Nanobody against a Bacteroidota four-helix bundle protein

The starting design is a 114-residue nanobody (VHH) set against a four-helix bundle protein from Bacteroidota. Its CDR1 lies across target Tyr8 and Leu59 to Ala61, while CDR2 reaches from the target's N-terminal residues, past Phe67, to its C-terminal end. Framework residues Arg71 and Asn73 add hydrogen bonds, and CDR3 sits at the edge, near target Lys5 and Tyr8.

Target sequence: MSRSKNEYSIMKDLEVKTYNFAVQGIGLIKSLEKEFPELVNNDLKQSMGSVSINFIDALNAQENEDFAKNIKACYANTQKSAELLHSLGVIENKTLEEQRLLLINDSKNMIDKLDSIISKLIY

Starting design: QVQLVESGGGLVQVGGSLRLSCVVSGSVSNLLYVGWYRQAPGKRREMVADILIGFRPDYAGSVKGRFTISRDNAKKTSYLQMNNVKPEDTGVYYCRLGGYFDYWGQGTQVTVSS

Backbone model:
């Protein structure tokens, strides 16, 4: 199997994962705004919202450099989201705490895949 | 909706050169993944070269150093430059576009004669 075909397969998987991350992230944020508004901040909302946008922009890039920039932005925002989700601490609602932990785990999986892609980019 | 058309095939002598083109038309914003495949009579279709945006091209061992894949996103076209061709390069060459769906062209015949 070619390296390009392998990396293409990883990118197709990430398209689904970044979309689901955004949808589930919005859901958590809306619930936090309702029940624990003091936990919500603009950095968390911005970083979580940017992950899927960065990846979509990478998939629509016209040049190698634009692709690389958007993948790196996606990576950076996923890392920031994981850090901010962790810094919330334990949420005093079992359902929301489970959502927080799932999003942290999903971000770790995406970070690993994005890191693999970044290590092989020519820019 | 999306159409891939290969061209540039034909008869070429051993040691000669050909340049294949794959023009993509329809609702495509960029050429994310492009692959060139070939099929000799009685054999399975095999990857010859492919290119993914942001990465170096990849080649089958049998063509490395002789073939070069490239992409021009402005023209929505991929090229396969075939140099120093050998009899075993004979076959139908297909381009493949990757994206949400995989698309294939109709193929172009390359025949290497001595």
């Amino acid at each position: 199997m070619s390296r390009s075909k392998n990396e293409y397969s990883i990118m197709k998987d990430l398209e689904v994962k970044t979309y689901n991350f955004a949808v589930q992230g919005i859901g958590l944020i809306k619930s936090l705004e309702k029940e624990f508004p003091e936990l919500v901040n603009n950095d968390l909302k911005q970083s979580m919202g940017s992950v899927s946008i960065n990846f979509i922009d990478a998939l629509n890039a016209q040049e190698n450099e634009d692709f690389a920039k958007n993948i790196k932005a996606c990576y950076a925002n996923t890392q920031k989201s994981a850090e901010l989700l962790h810094s919330l601490g334990v949420i005093e609602n079992k359902t929301l705490e489970e959502q927080r932990l799932l999003l942290i785990n999903d971000s770790k999986n995406m970070i690993d895949k994005l890191d693999s892609i970044i290590s092989k980019l020519i820019y | 909706q999306v159409q891939l058309v290969e061209s540039g095939g034909g008869l070429v002598q051993v040691g000669g050169s050909l340049r294949l083109s794959c023009v993509v038309s329809g609702s495509v914003s960029n050429l994310l993944y492009v692959g060139w495949y070939r099929q000799a009579p009685g054999k399975r279709r095999e990857m010859v070269a492919d290119i993914l945006i942001g990465f170096r091209p990849d080649y089958a061992g049998s063509v490395k150093g002789r073939f070069t894949i490239s992409r021009d996103n402005a023209k929505k076209t991929s090229y396969l430059q075939m140099n120093n061709v050998k009899p075993e390069d004979t076959g139908v060459y297909y381009c493949r576009l990757g994206g949400y769906f995989d698309y294939w062209g109709q193929g172009t015949q390359v025949t290497v004669s001595s």

Residues are numbered sequentially along each chain, not by an antibody scheme. All structures and effects on binding are computed, reflecting how a structure prediction model judges the interface, and none is measured. Each step makes one or more replacements in the working design, the best binder so far, and is compared with it.

Step 1. I53L replaces a CDR2 isoleucine that rests against target Ala61, Glu63 and Phe67. The replacement seems to leave predicted affinity intact, and is not kept. Leucine holds the same partners and adds target Asn64, so the two hydrophobic isomers probably fill this spot about equally well.

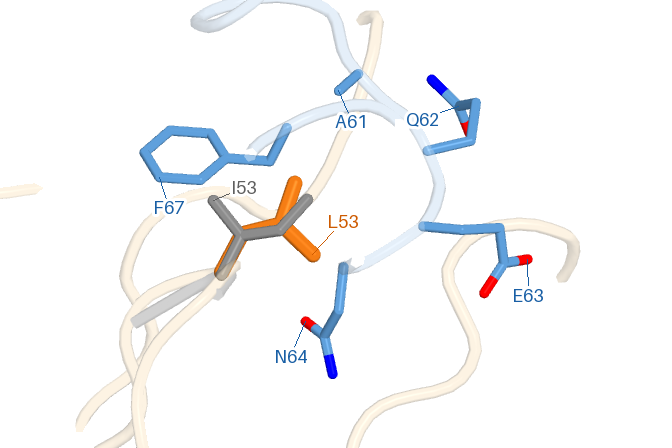
I53L beside target Ala61, Glu63, Asn64 and Phe67, with the old side chain gray, the new one orange and the target's residues blue. Each close-up shows one of several predicted models, with close polar atoms joined by dashes; the discussion ignores those that don't recur across predictions.

Step 2. N30L replaces the CDR1 asparagine that hydrogen-bonds to the backbone of target Leu59 and Ala61 and lies against Asn60. Predicted affinity stands far below that of the working design. The model finds no reliable placement for the binder. Leucine is similar in size but has no amide, which suggests that the hydrogen bonds are what matters here.

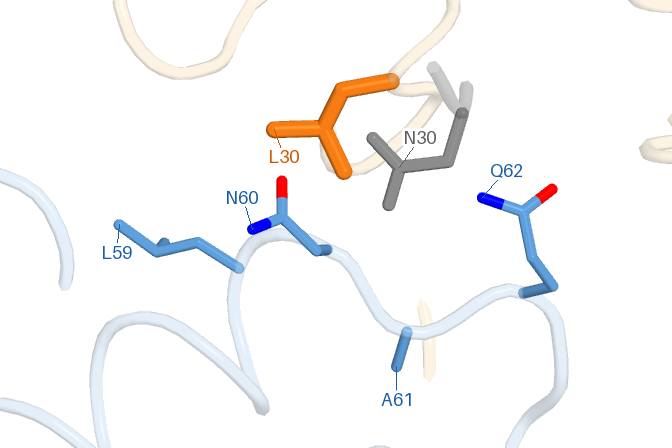
N30L beside target Leu59, Asn60 and Ala61.

Step 3. D58S shortens a CDR2 aspartate that touches target Ser2 and bonds to the Arg3 backbone. Afterward, computed affinity is about the same, and the working design is unchanged. Serine keeps the Arg3 bond and adds bonds to target Ser4, so a small polar group apparently suffices in this design.

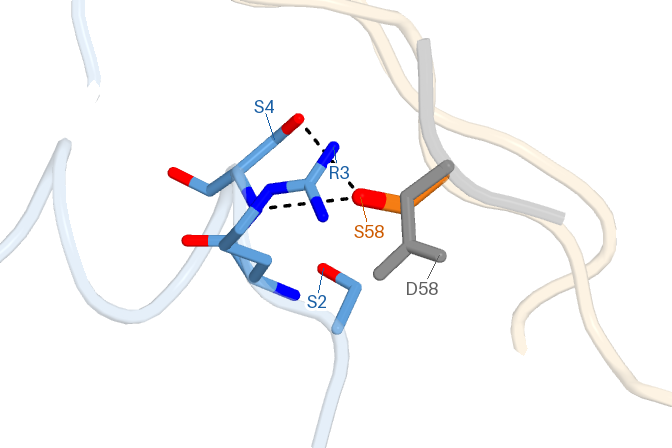
D58S beside target Ser2, Arg3 and Ser4.

Step 4. L52Q, R56V and G99F come together. Binder Leu52 lies against target Ser4, Glu7, Tyr8 and Met11, Arg56 rests on target Ile122, and Gly99 grazes target Tyr8. So edited, the binder is expected to bind far less strongly. Its position becomes uncertain. A polar amide beside target Met11 or a bulky ring at 99 could be responsible, but the effects cannot be separated.

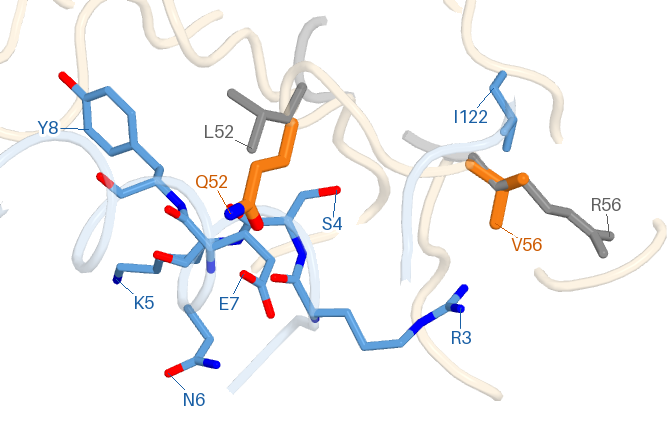
L52Q and R56V laid onto the earlier pose, near target Ser4, Glu7, Tyr8 and Ile122.

Step 5. L52M and I53L alter the CDR2 residues facing target Tyr8, Met11 and Phe67, while G98I replaces a CDR3 glycine that only brushes target Tyr8. Together they improve predicted binding, and the variant becomes the working design. Met52 lies against target Glu7, Tyr8 and Met11, Leu53 adds target Asn64, and Ile98 still hardly reaches Tyr8. Binder Tyr33 and Asp58 gain hydrogen bonds, and Arg96 no longer sits close to the like-charged target Lys5. I53L was neutral alone, but no single replacement can be credited.

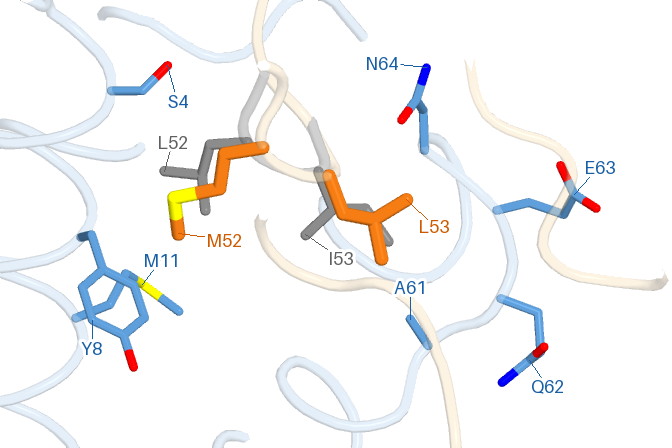
L52M and I53L beside target Tyr8, Met11, Ala61 and Asn64.

Step 6. I98L changes the new isoleucine, which makes only glancing contact with target Tyr8. Modelled binding is much higher, and this becomes the working design. Leu98 packs against Tyr8 and hydrogen-bonds to it through its own backbone. Binder Leu32 gains contact with target Tyr8 and Leu59, although Ser29 and Tyr33 lose hydrogen bonds. Moving the branch one carbon outward probably lets both side chain and backbone settle against the tyrosine.

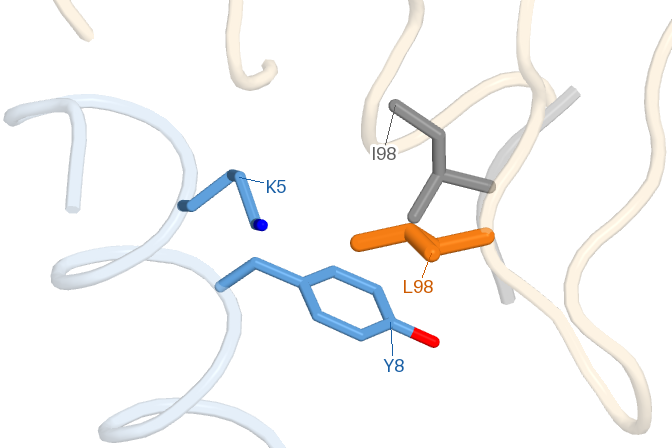
I98L beside target Lys5 and Tyr8.

Step 7. L32V, F55V and R96K are combined. Binder Leu32 touches target Tyr8 and Leu59, Phe55 sits among target Glu7, Phe67, Ile117, Lys120 and Leu121, and Arg96 is again near target Lys5. The combination seems to diminish predicted affinity sharply. No dependable complex emerges. Two hydrophobic contacts shrink at once, plausibly leaving gaps, while lysine retains the positive charge at 96.

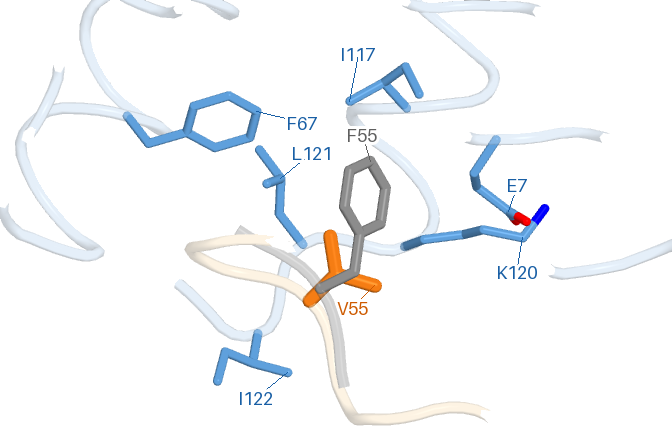
F55V beside target Glu7, Phe67, Ile117 and Leu121.

Step 8. Y33N, F55L and D58S affect binder Tyr33, which covers target Ser4, Lys5 and Tyr8; Phe55, in its largely hydrophobic pocket; and Asp58, which now forms a salt bridge with target Arg3. Computed affinity falls far short of the working design's. The binder cannot be placed with confidence. Losing two aromatic rings is a likely cause, though D58S, harmless earlier, now removes a salt bridge too.

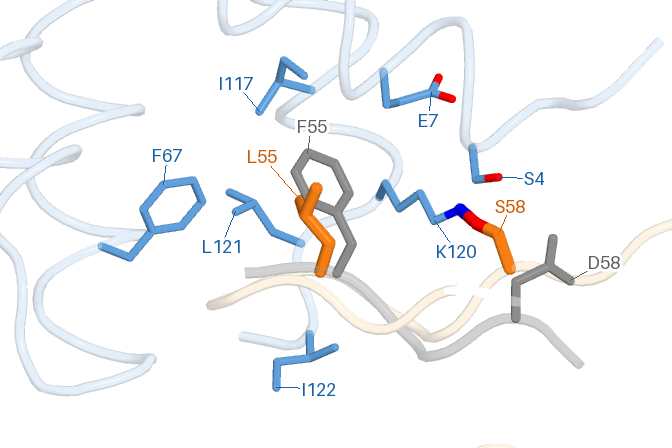
F55L and D58S near target Ser4, Phe67, Ile117 and Leu121.

Step 9. G99L adds a side chain to the CDR3 glycine that skims target Tyr8. After it, predicted affinity is much lower. Leu99 makes a backbone hydrogen bond to Tyr8 and binder Ser29 regains its bonds, while Leu32 loses target Leu59 and Met52 trades target Glu7 for Phe67. These contacts do not explain so large a drop, but the loop may need glycine's flexibility.

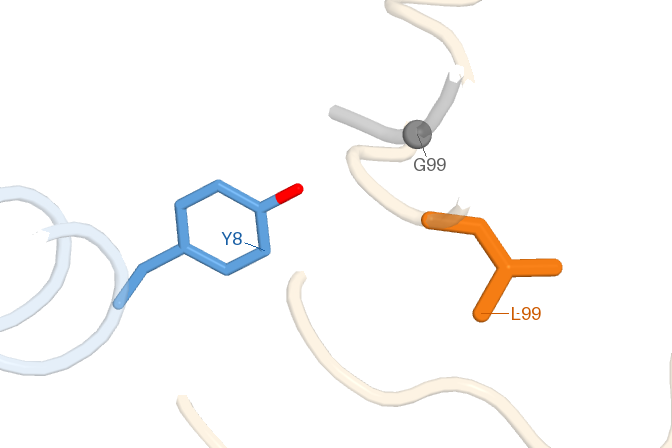
G99L beside target Tyr8.

Step 10. F55N puts a small amide in place of the ring that lies among target Phe67, Ile117, Leu121, Glu7 and Lys120. With this replacement the binder is expected to bind much more weakly. The model no longer settles on a binding arrangement. Asparagine probably cannot fill a pocket that gathers three separate stretches of the target around one hydrophobic ring.

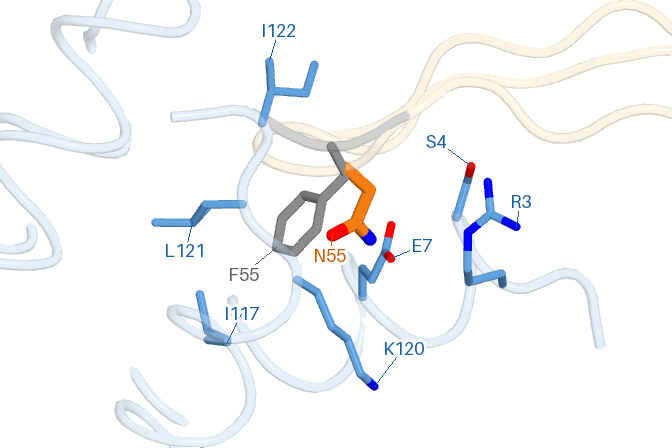
F55N laid onto the earlier pose, near target Glu7, Ile117, Lys120 and Leu121.

Step 11. L32I, F55H and G99D change the binder's leucine on target Tyr8 and Leu59, its pocket phenylalanine, and its glycine near target Tyr8. In the model they severely impair binding. No trustworthy pose remains. Histidine keeps a ring but is smaller and more polar, and Gly99 is also lost, so several causes are plausible.

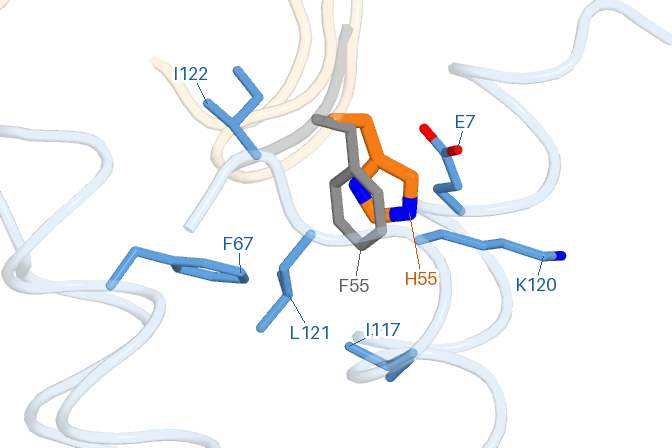
F55H laid onto the earlier pose, near target Phe67, Ile117 and Leu121.

Step 12. G54S replaces the CDR2 glycine whose backbone hydrogen-bonds to target Asn64 and to the Ile122 backbone. Predicted binding is far lower. The complex becomes uncertain. Serine has the same backbone groups, so the likely problem is a lack of room, or a turn shape that glycine adopts more easily.

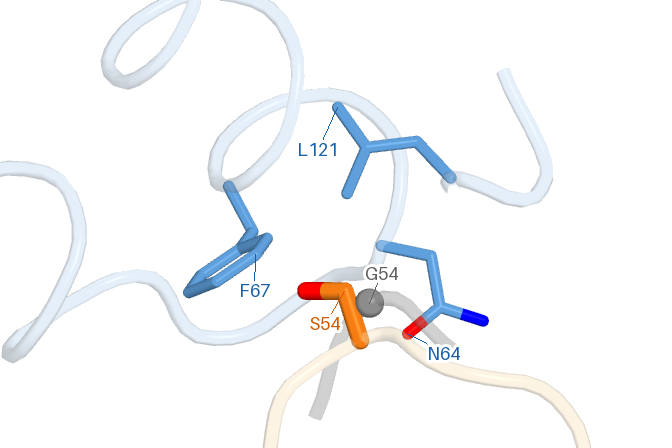
G54S laid onto the earlier pose, near target Asn64, Phe67 and Leu121.

Step 13. L53K, R56K and F101G are made together. Binder Leu53 touches target Ala61 and Phe67, Arg56 bonds through its backbone to the like-charged target Arg3, and Phe101 has no lasting target contact. The set appears to reduce predicted affinity greatly. Lys53 bonds to the backbone of target Leu59 and Ala61, while binder Asn30 loses its Leu59 bond. Lys56 keeps the Arg3 bond and touches target Ile122. The backbone bond to target Tyr8 shifts from Leu98 to Gly99. Lysine may compete with Asn30, or losing Phe101 may loosen CDR3.

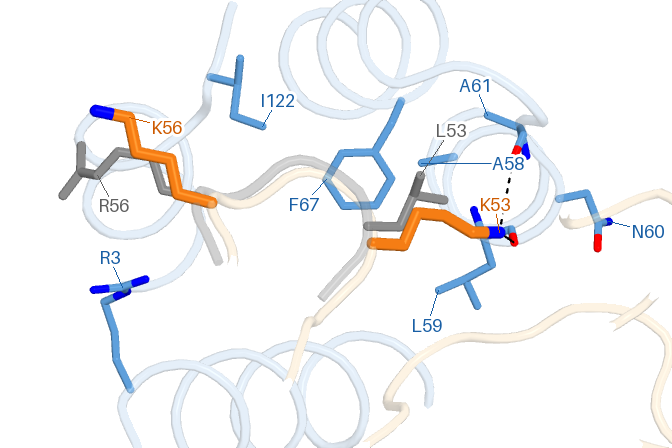
L53K and R56K near target Arg3, Leu59, Ala61, Phe67 and Ile122.

Step 14. M52V shortens the methionine lying against target Ser4, Glu7, Tyr8 and Met11. Expected affinity stands below that of the working design. Valine keeps the first three contacts but loses Met11, which binder Phe55 now touches, and Asn30 loses its bond to target Leu59. Valine's short, branched shape probably fits this site less well.

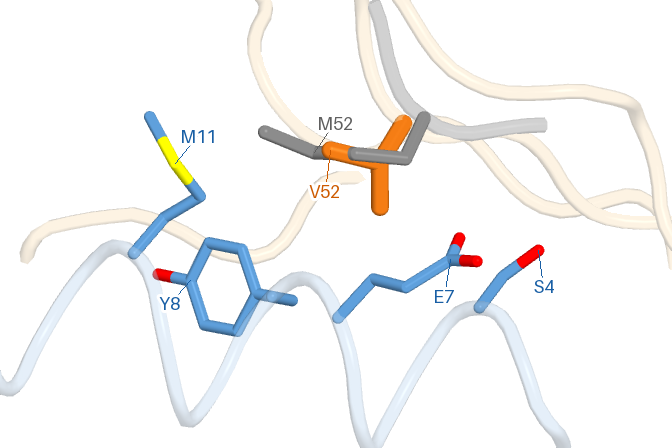
M52V beside target Ser4, Glu7, Tyr8 and Met11.

Step 15. N30S, L32G and G54A alter binder Asn30, bonded to target Leu59, Ala61 and now Gln62; Leu32, against target Tyr8 and Leu59; and Gly54, bonded to target Asn64 and Ile122. Afterward, modelled affinity is much lower. The binder has no well-defined position. The result agrees with the single replacements at 30 and 54, without showing which change costs most.

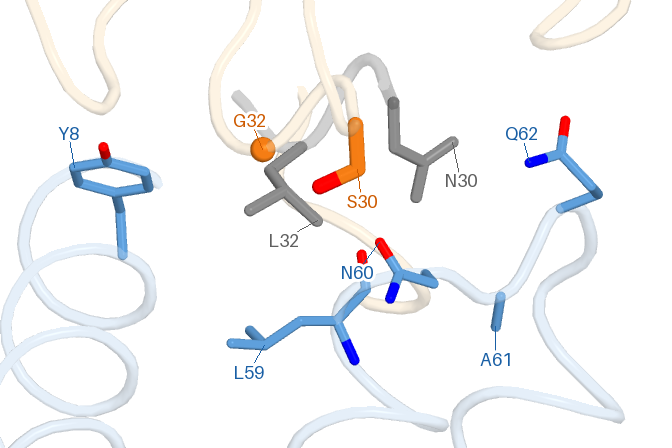
N30S and L32G laid onto the earlier pose, near target Tyr8, Leu59, Ala61 and Gln62.

Step 16. L53K and R56K, at the contacts with target Phe67 and Arg3, are joined by G99F beside target Tyr8. This binder is predicted to bind far less strongly. The model cannot dock it reliably. Both a charge against Phe67 and bulk at 99 are suspects, given steps 13 and 9.

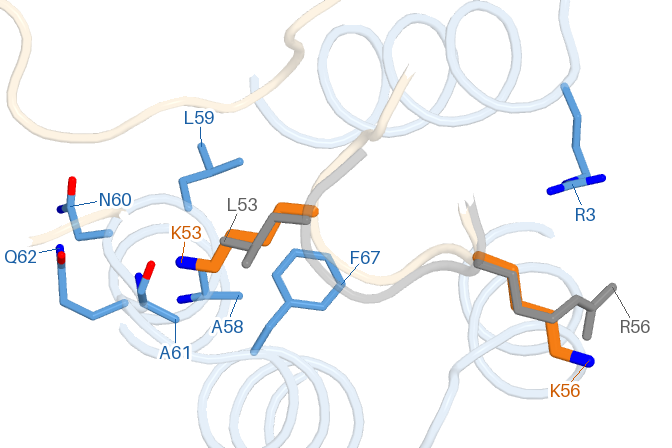
L53K and R56K laid onto the earlier pose, near target Arg3, Ala61 and Phe67.

Step 17. S29A, L53P and G99R replace binder Ser29, now in light contact with target Asn60; Leu53, on target Ala61 and Phe67; and Gly99, near target Tyr8. They greatly impair computed binding. Ala29 and Arg99 make only faint contacts, Pro53 keeps just Phe67, and binder Asp50 and Leu98 lose backbone bonds to target Ser4 and Tyr8. Proline and arginine may each distort their loops.

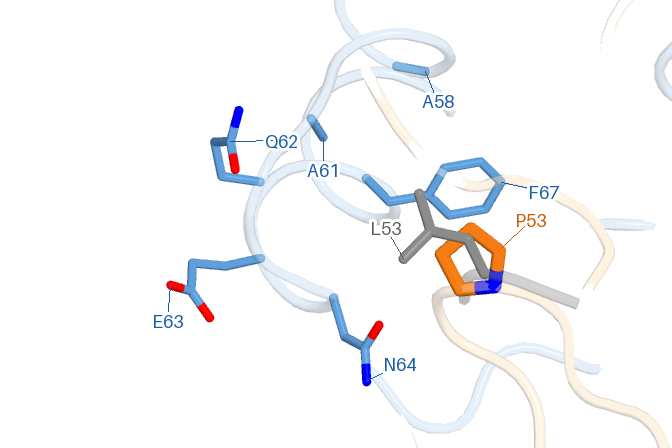
L53P beside target Ala61, Asn64 and Phe67.

Step 18. M52I exchanges the methionine against target Ser4, Glu7, Tyr8 and Met11 for a hydrophobic residue of similar size. Predicted binding is much lower. No convincing pose is found. Isoleucine, like valine, branches next to the backbone, whereas the tolerated leucine and methionine do not, so shape probably matters more than size.

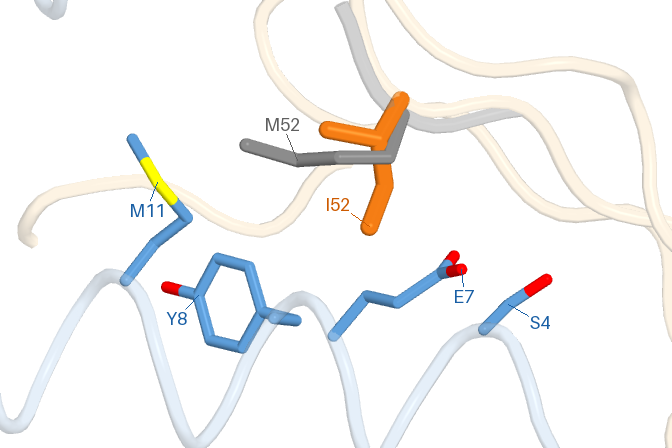
M52I beside target Ser4, Glu7, Tyr8 and Met11.

Step 19. D50L replaces the CDR2 aspartate that hydrogen-bonds to target Ser2 and Ser4. It seems to diminish predicted affinity steeply. The binder's placement becomes unreliable. Leucine's side chain cannot accept hydrogen bonds, which likely leaves the two serines without their partner.

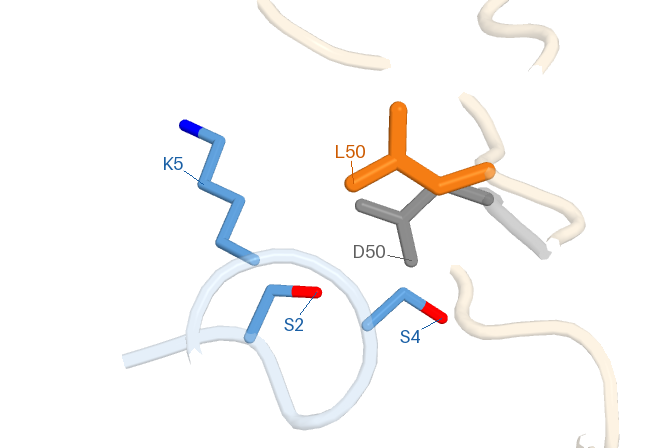
D50L beside target Ser2, Ser4 and Lys5.

The best design is the one from step 6, carrying L52M, I53L and G98L relative to the start. Its modelled interface is confident, and its predicted binding is far better than the starting design's.

Final design: QVQLVESGGGLVQVGGSLRLSCVVSGSVSNLLYVGWYRQAPGKRREMVADIMLGFRPDYAGSVKGRFTISRDNAKKTSYLQMNNVKPEDTGVYYCRLLGYFDYWGQGTQVTVSS

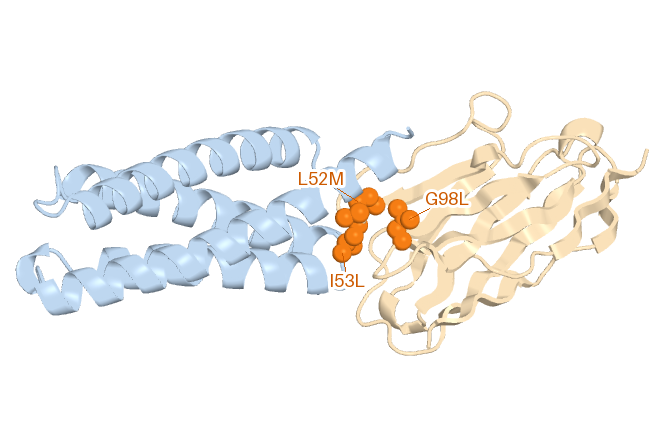
The whole final complex, with the target pale blue, the binder pale orange and the side chains that differ from the start as orange spheres.

The predictions favor a binder that surrounds target Tyr8 and fills the neighboring hydrophobic surface. That means leucine at binder position 98, a long hydrophobic residue such as methionine at 52, leucine or isoleucine at 53, and phenylalanine at 55 against target Phe67, Ile117 and Leu121. Binder Leu32 and Tyr33 also line Tyr8, though they were changed only in combinations.

Around this core, the predictions favor polar anchors: binder Asn30 for the backbone of target Leu59 and Ala61, and Asp50 for target Ser2 and Ser4. Position 58 accepts aspartate or serine, at least in the starting design, and glycine is preferred at 54 and 99. The changes to avoid are hydrophobic residues at the polar anchors, branching next to the backbone at 52 or 98, a smaller or more polar residue at 55, and a side chain on either glycine.